# Side-chain replacements in a minibinder against a Roadblock/LAMTOR2 domain

The starting design is a 91-residue minibinder that lays a strand and a helix against a Roadblock/LAMTOR2 domain-containing protein from Longimonas. All structures and binding effects described here are predicted by computation, and none is measured.

Target sequence: MATSDALHDLLYELSDAVPGQIHGSLIASRDGLLITETLSDSEEAERIAAMVATTLGVSRRMARRLGAGVLNETAISATERRIQMYLIGSEGALAVVTAADANVALINIQARKVVKSAEPLLRDTNP

Starting design: GNDRVLRFTFPLPFDPDQKIVFEMRGTNPDGELKKYSPKTLKKMQKILQVLALGFVAILFPDIREKYKKLRKEAKDALLDDDDDDFDFDDD

A model of the two together, with the target as the first chain:
Amino acid sequence: MATSDALHDLLYELSDAVPGQIHGSLIASRDGLLITETLSDSEEAERIAAMVATTLGVSRRMARRLGAGVLNETAISATERRIQMYLIGSEGALAVVTAADANVALINIQARKVVKSAEPLLRDTNP
Amino acid sequence: GNDRVLRFTFPLPFDPDQKIVFEMRGTNPDGELKKYSPKTLKKMQKILQVLALGFVAILFPDIREKYKKLRKEAKDALLDDDDDDFDFDDD
């Protein structure tokens, strides 16, 4: 099974675990290159992937400098949308796009399961 | 528990009834939050605001066109000021 197919299956499992609340999700490399996504527009997914990598990089440095410790999640919400972003070790990122009123705690639980499963898959492709 | 959440809220420049919320969650904080000069903290907040507006522009196409225009107008204003050495790193 190709690594991107396995990662894509994880994104589907995430959506199934939180039915009706996830508009789409993606996994990106540490350089912000899109690896796989469940969004309907791949051009938008590529733009989101690049911004996710930048945002997580800045957030990681700021969390350390401000004393919040090791970053494991960043979220941005505005109007009717929310994007939750997670580091996948040092190898990549998971981003989940939801409605603003989504169940954030449930999404975090399921998203962290994806992060845990995805990390070894990404490490195998980034020696 | 062991998590600490830093939360920043910014007004949406094009819609005064809307706000952007930027959250960062960290694990095993090293102690008390560090204090920075007001100038340094404002610079950090500005960086977060620009990132947050970038995401809003991607996720909401109607805001995207307004964001491009606002960013261009701000850039043009900065170039017209016959700059002092503009630098993000004042401290």
């Amino acid at each position: 099974m190709a690594t991107s197919d396995a990662l894509h299956d994880l994104l589907y499992e995430l959506s199934d675990a939180v039915p009706g609340q996830i508009h789409g999700s993606l996994i990106a490399s540490r350089d912000g290159l899109l690896i796989t996504e469940t969004l309907s527009d791949s051009e938008e997914a590529e733009r989101i992937a690049a911004m996710v990598a930048t945002t997580l990089g800045v957030s990681r440095r700021m969390a350390r400098r401000l004393g919040a410790g090791v970053l494991n999640e960043t979220a941005i919400s505005a109007t009717e949308r929310r994007i939750q972003m997670y580091l996948i070790g040092s190898e990549g990122a998971l981003a989940v796009v939801t409605a603003a009123d989504a169940n954030v705690a449930l999404i975090n639980i399921q998203a962290r399961k994806v992060v845990k499963s995805a990390e070894p898959l990404l490490r195998d492709t980034n020696p | 528990g062991n998590d600490r959440v830093l939360r920043f809220t910014f007004p949406l420049p094009f819609d005064p009834d809307q706000k952007i919320v930027f959250e960062m969650r960290g694990t095993n904080p090293d102690g008390e939050l560090k204090k920075y000069s007001p100038k340094t903290l404002k610079k950090m907040q500005k960086i977060l605001q620009v990132l947050a507006l970038g995401f809003v522009a991607i996720l909401f196409p109607d805001i995207r066109e307004k964001y491009k225009k606002l960013r261009k107008e701000a850039k043009d204003a900065l170039l017209d000021d016959d700059d002092d050495d503009f630098d993000f790193d004042d401290d």

The binder's second strand pairs with the target's strand edge between V70 and S77, placing binder F22 and M24 against the adjoining surface. The binder's first helix runs along the target helix bearing M51, V58 and M62, with binder F55 among mostly nonpolar side chains. Each variant is compared with the incumbent, the best design up to that point, and all replacements are in the binder.

## R4Y and F55Y

The variant carrying R4Y and F55Y ranks lower than the starting design. On the first strand, Y4 exchanges a hydrogen bond to the backbone of target G67 for one to V70. In the helix, Y55 bonds to the backbone of target R82 but gives up phenylalanine's packing on V52, T55 and M85. A hydroxyl may suit this greasy patch poorly, although either replacement could be responsible.

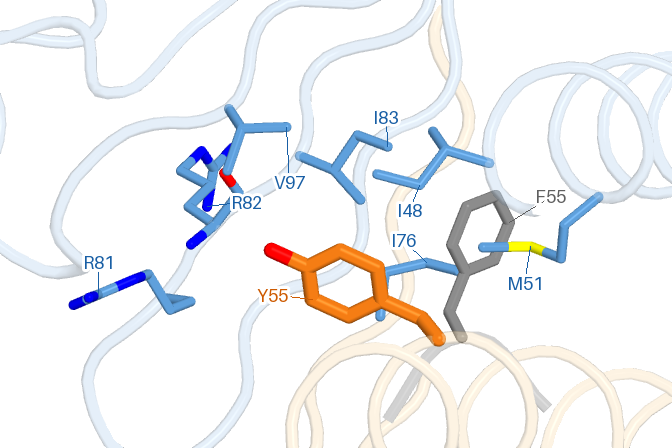
F55Y is shown near target M51, I76, R82 and I83, with the old side chain gray, the new one orange and target residues blue. Only one of the repeated predictions is pictured each time, with dashes for its possible hydrogen bonds; the text counts only contacts that most of the models share.

## M24N, P29L, L51H and I58V

With M24N, P29L, L51H and I58V, the design ranks far lower. N24, on the pairing strand, hydrogen-bonds to target S59 and T74, loop residue L29 reaches A68, and helix residue H51 touches T54 as well as V58. The shorter V58 of the binder keeps target I48 but loses R47 and M51. Making two nonpolar interface positions polar plausibly costs more than the new contacts return.

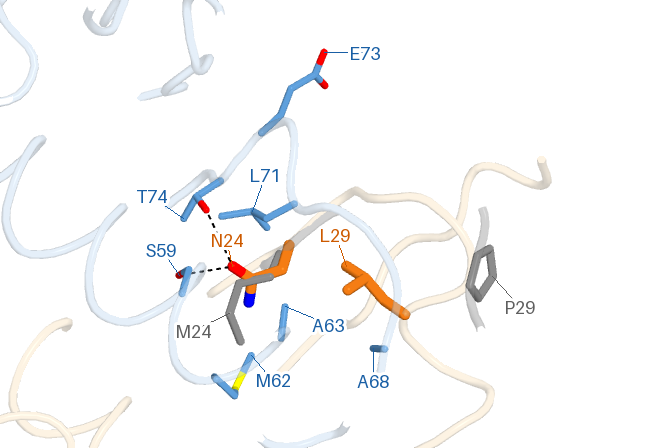
M24N and P29L are shown with target S59, A68, L71 and T74.

## L6R and F22R

Introducing L6R and F22R leaves the design ranked far lower, with no reliably predicted binding geometry. In the incumbent, these strand residues cover target L66 and A68 (from L6) and T55, T74 and I76 (from F22). Arginine would bring charge onto these uncharged surfaces, a likely penalty.

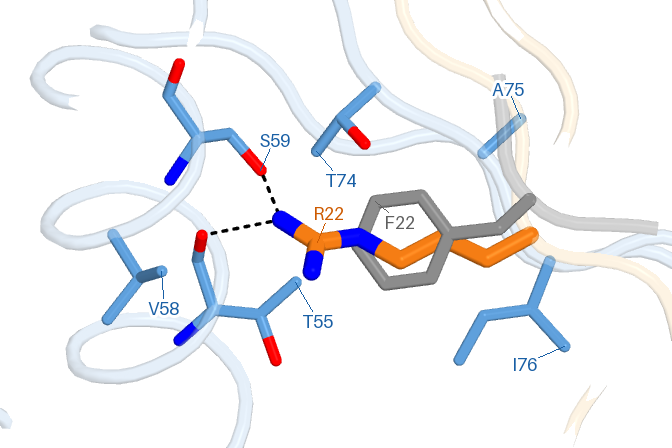
F22R is shown with target T55, T74 and I76.

## Q18E, V21T, Y36V and M44I

Together, Q18E, V21T, Y36V and M44I rank about level with the incumbent. Loop residue E18 adds a hydrogen bond to target T79, and T21 preserves the main-chain pairing with S77. V36 loses tyrosine's hold on target R65, while I44, in the helix, covers L66 as well as M62. Gains and losses may cancel.

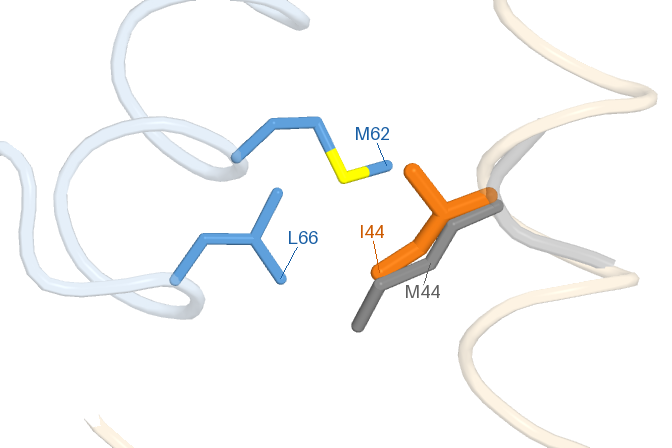
M44I is shown with target M62 and L66.

## I58K and L59F

The helix replacements I58K and L59F leave the ranking essentially unchanged. K58 abandons isoleucine's packing on target R47, I48 and M51, whereas F59 settles against I48, which leucine only grazed. The ring may compensate, or the packing at binder position 58 may be dispensable.

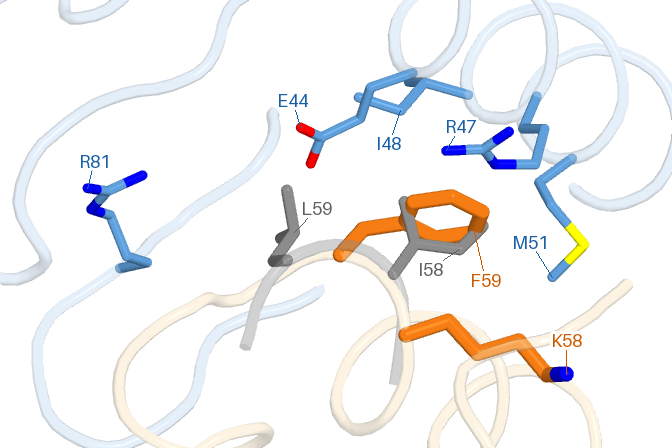
I58K and L59F are shown with target R47, I48 and M51.

## L6K, L48Y, L51A and I58E

The combination of L6K, L48Y, L51A and I58E ranks far lower, and its placement on the target is uncertain. The original side chains cover target L66 and A68, M62, V58, and the patch around I48, respectively. Adding charge, enlarging one helix leucine and truncating another probably disrupts too much nonpolar packing at once.

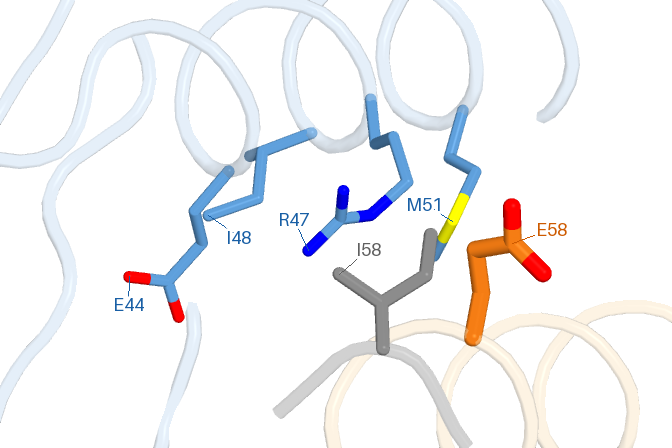
I58E is shown with target E44, R47, I48 and M51.

## R4H and F55I

With R4H and F55I, the variant ranks higher and becomes the incumbent. H4 still rests on target A68 but loses the hydrogen bond to G67. I55 retains target M51, T55, I76 and I83, while nearby binder residues gain packing: A52 on I76, L59 on V97 and F60 on R82. A smaller, wholly nonpolar side chain may let the helix seat more closely, though its effect is not separated from that of H4.

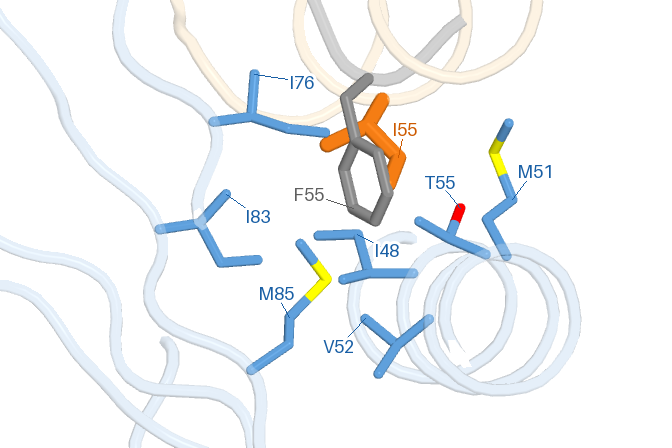
F55I is shown with target M51, T55, I76 and I83.

## R25G, N28D, Y36W and I55L

Adding R25G, N28D, Y36W and I55L produces a design that ranks far lower. G25 keeps the strand pairing but loses the salt bridge to target E73, and glycine generally destabilizes strands. In the following loop, D28 forfeits asparagine's hydrogen bond to the backbone of target G67. W36 stays on target L66, while L55 trades T55 and I76 for M85. Several of these changes could contribute.

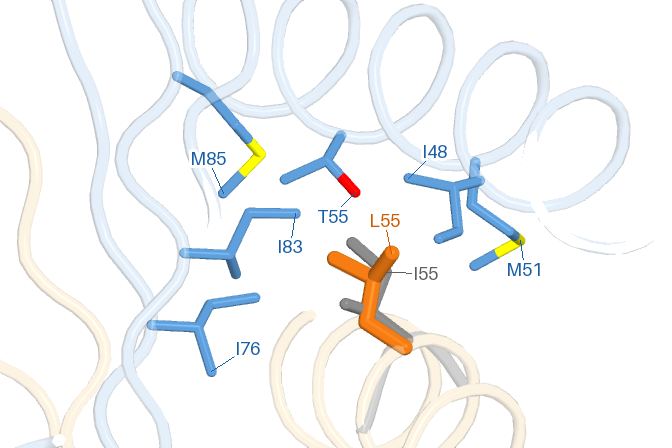
I55L is shown with target M51, T55, I76, I83 and M85.

## N28H, F60E, D62S and F88L

The loop replacements N28H, F60E, D62S and F88L rank higher, and all are carried forward in the new incumbent. Where F60 only packed against the target, E60 hydrogen-bonds to the backbone of T79, E80 and R81 and also bonds to the T79 side chain. A carboxylate is well suited to a turn presenting backbone NH groups. L88 adds packing on target V58 and M62, which F88 did not steadily touch, while H28 and S62 give up their predecessors' contacts. E60 and L88 are the likeliest contributors, but neither is tested alone.

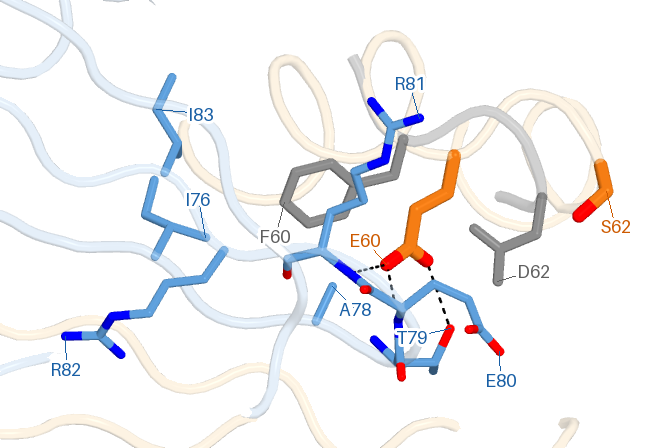
F60E and D62S are shown with target T79, E80 and R81.

## I20M and D90K

I20M with D90K ranks about the same as the incumbent. Like isoleucine, strand residue M20 only brushes target I76, S77 and A78, and K90 in the tail scarcely reaches R65. Both positions appear peripheral.

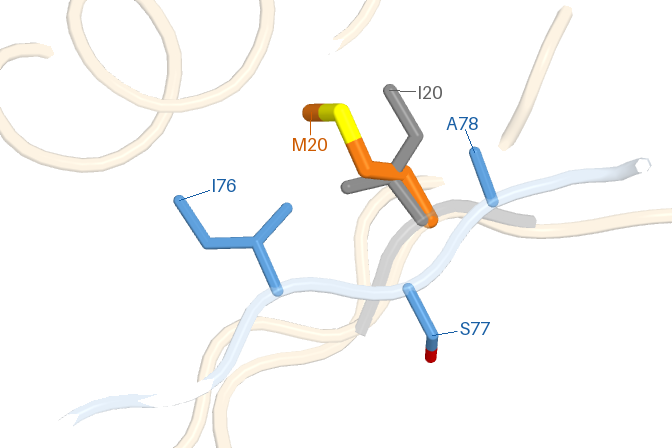
I20M is shown with target I76, S77 and A78.

## F22M, E23M, L33F and I58L

The design bearing F22M, E23M, L33F and I58L ranks lower. M22 keeps target I76 but loses T55, and M23 remains paired with A75 but cannot form the salt bridge to R82. Loop residue F33 leaves target A68, while L58 preserves most of isoleucine's packing. The losses along the strand offer a reasonable, though unproven, explanation.

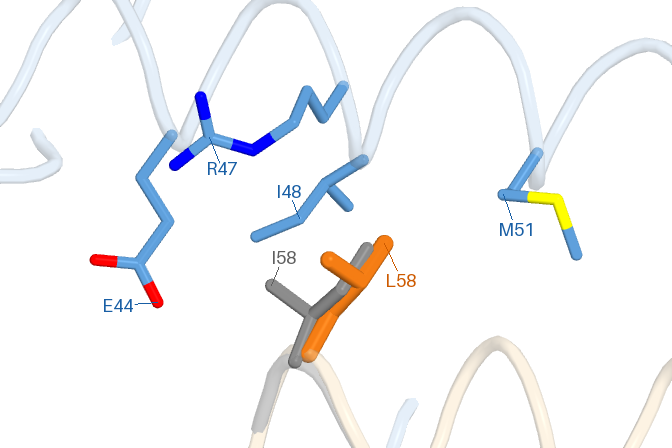
I58L is shown with target E44, R47, I48 and M51.

## R25S and P29W

After R25S and P29W, the ranking is little changed. S25 maintains the backbone pairing, shedding both the salt bridge to target E73 and an unfavorable proximity to R112. W29 spreads over target A63 and A68 to L71, where proline made only glancing contact. The salt bridge therefore seems replaceable, at least alongside this extra packing.

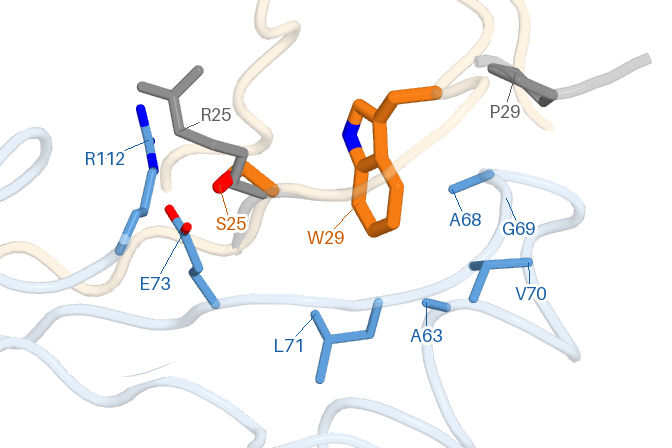
R25S and P29W are shown with target A63, A68, L71, E73 and R112.

## V21I and M44F

V21I combined with M44F ranks far lower. I21 pairs with target S77 as before, but F44 shifts from M62 and L66 to R61, M62 and R65, and binder K34 loses its backbone bond to L66. Since isoleucine is tolerated at position 44 in an earlier variant, the rigid ring may be too bulky here, although I21 could share the responsibility.

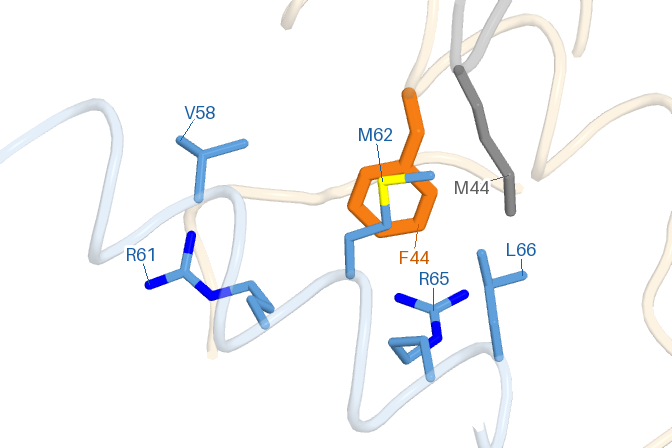
M44F is shown with target R61, M62, R65 and L66.

## Y36V and S62E

The variant with Y36V and S62E ranks lower. V36 keeps target L66 but loses both the packing on R65 and the hydrogen bond to its backbone. Neither side chain at binder position 62 holds a steady contact, though neighboring E60 loses packing on target T79. Y36V appeared earlier without a net cost, so either its companions then compensated or S62E matters here.

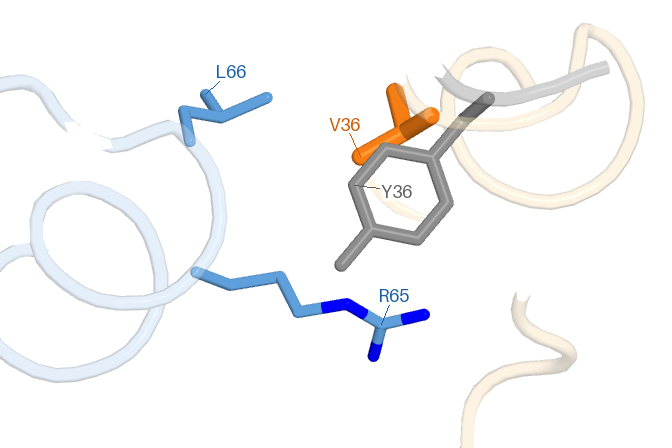
Y36V is shown with target R65 and L66.

## F22N, K34I, E60Y and L88E

With F22N, K34I, E60Y and L88E, the design ranks far lower and yields no dependable model of the complex. The replacements remove the ring on target T55 and I76, alter a loop residue bonded to L66, take the carboxylate from the T79 turn and put charge where leucine covered V58 and M62. Their individual effects cannot be resolved.

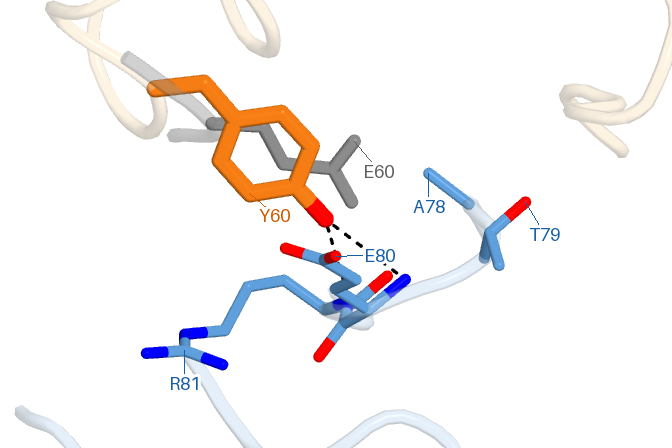
E60Y is shown with target A78, T79, E80 and R81.

## A52K and E60W

Pairing A52K with E60W ranks far lower, and the binder's position cannot be predicted with confidence. Lysine may be too long and charged for the space where A52 meets target I76, and tryptophan cannot reproduce glutamate's bonds to the T79 turn. An earlier incumbent accommodates phenylalanine at position 60, so an aromatic ring alone is an incomplete explanation.

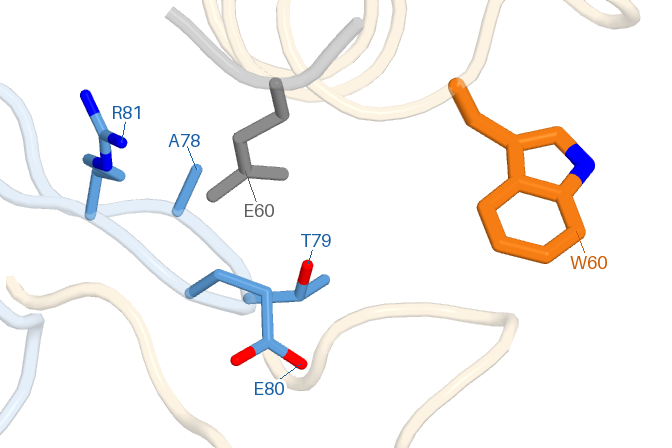
E60W is shown with target A78, T79, E80 and R81, with the variant laid onto the earlier design's pose.

## What the target asks of a binder

The best design overall carries R4H, N28H, F55I, F60E, D62S and F88L. It ranks higher than the start, and its interface is confidently predicted.

Final design: GNDHVLRFTFPLPFDPDQKIVFEMRGTHPDGELKKYSPKTLKKMQKILQVLALGIVAILEPSIREKYKKLRKEAKDALLDDDDDDFDLDDD

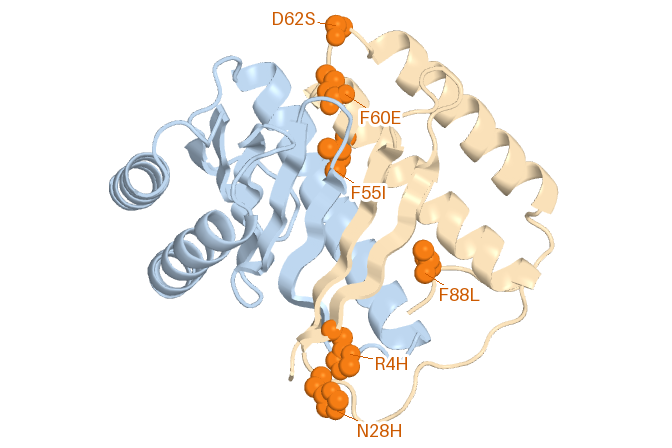
The final complex is shown with the target pale blue, the binder pale orange and side chains that differ from the start as orange spheres.

Because every variant combines replacements, preferences at single positions remain inferences. The predictions favor a binder strand, from residue 21 to 27, paired with the target's V70 to S77 edge, with nonpolar F22 and M24 alongside and E23 facing target R82. They favor aliphatic helix residues at binder positions 44, 47, 48 and 51 over target V58, M62 and L66, supported by L88 and Y36. Small A52 and branched I55 suit the patch around target M51 and I76, and E60 supplies hydrogen-bond acceptors for the T79 to R81 turn.

Binder positions 20 and 90 appear permissive, and positions 25 and 58 can change when a neighbor adds packing. The predictions argue against charged or polar side chains at binder positions 6, 22, 24 and 51, added bulk at 44 and 52, tyrosine or leucine in place of I55, and exchanging E60 for an aromatic residue.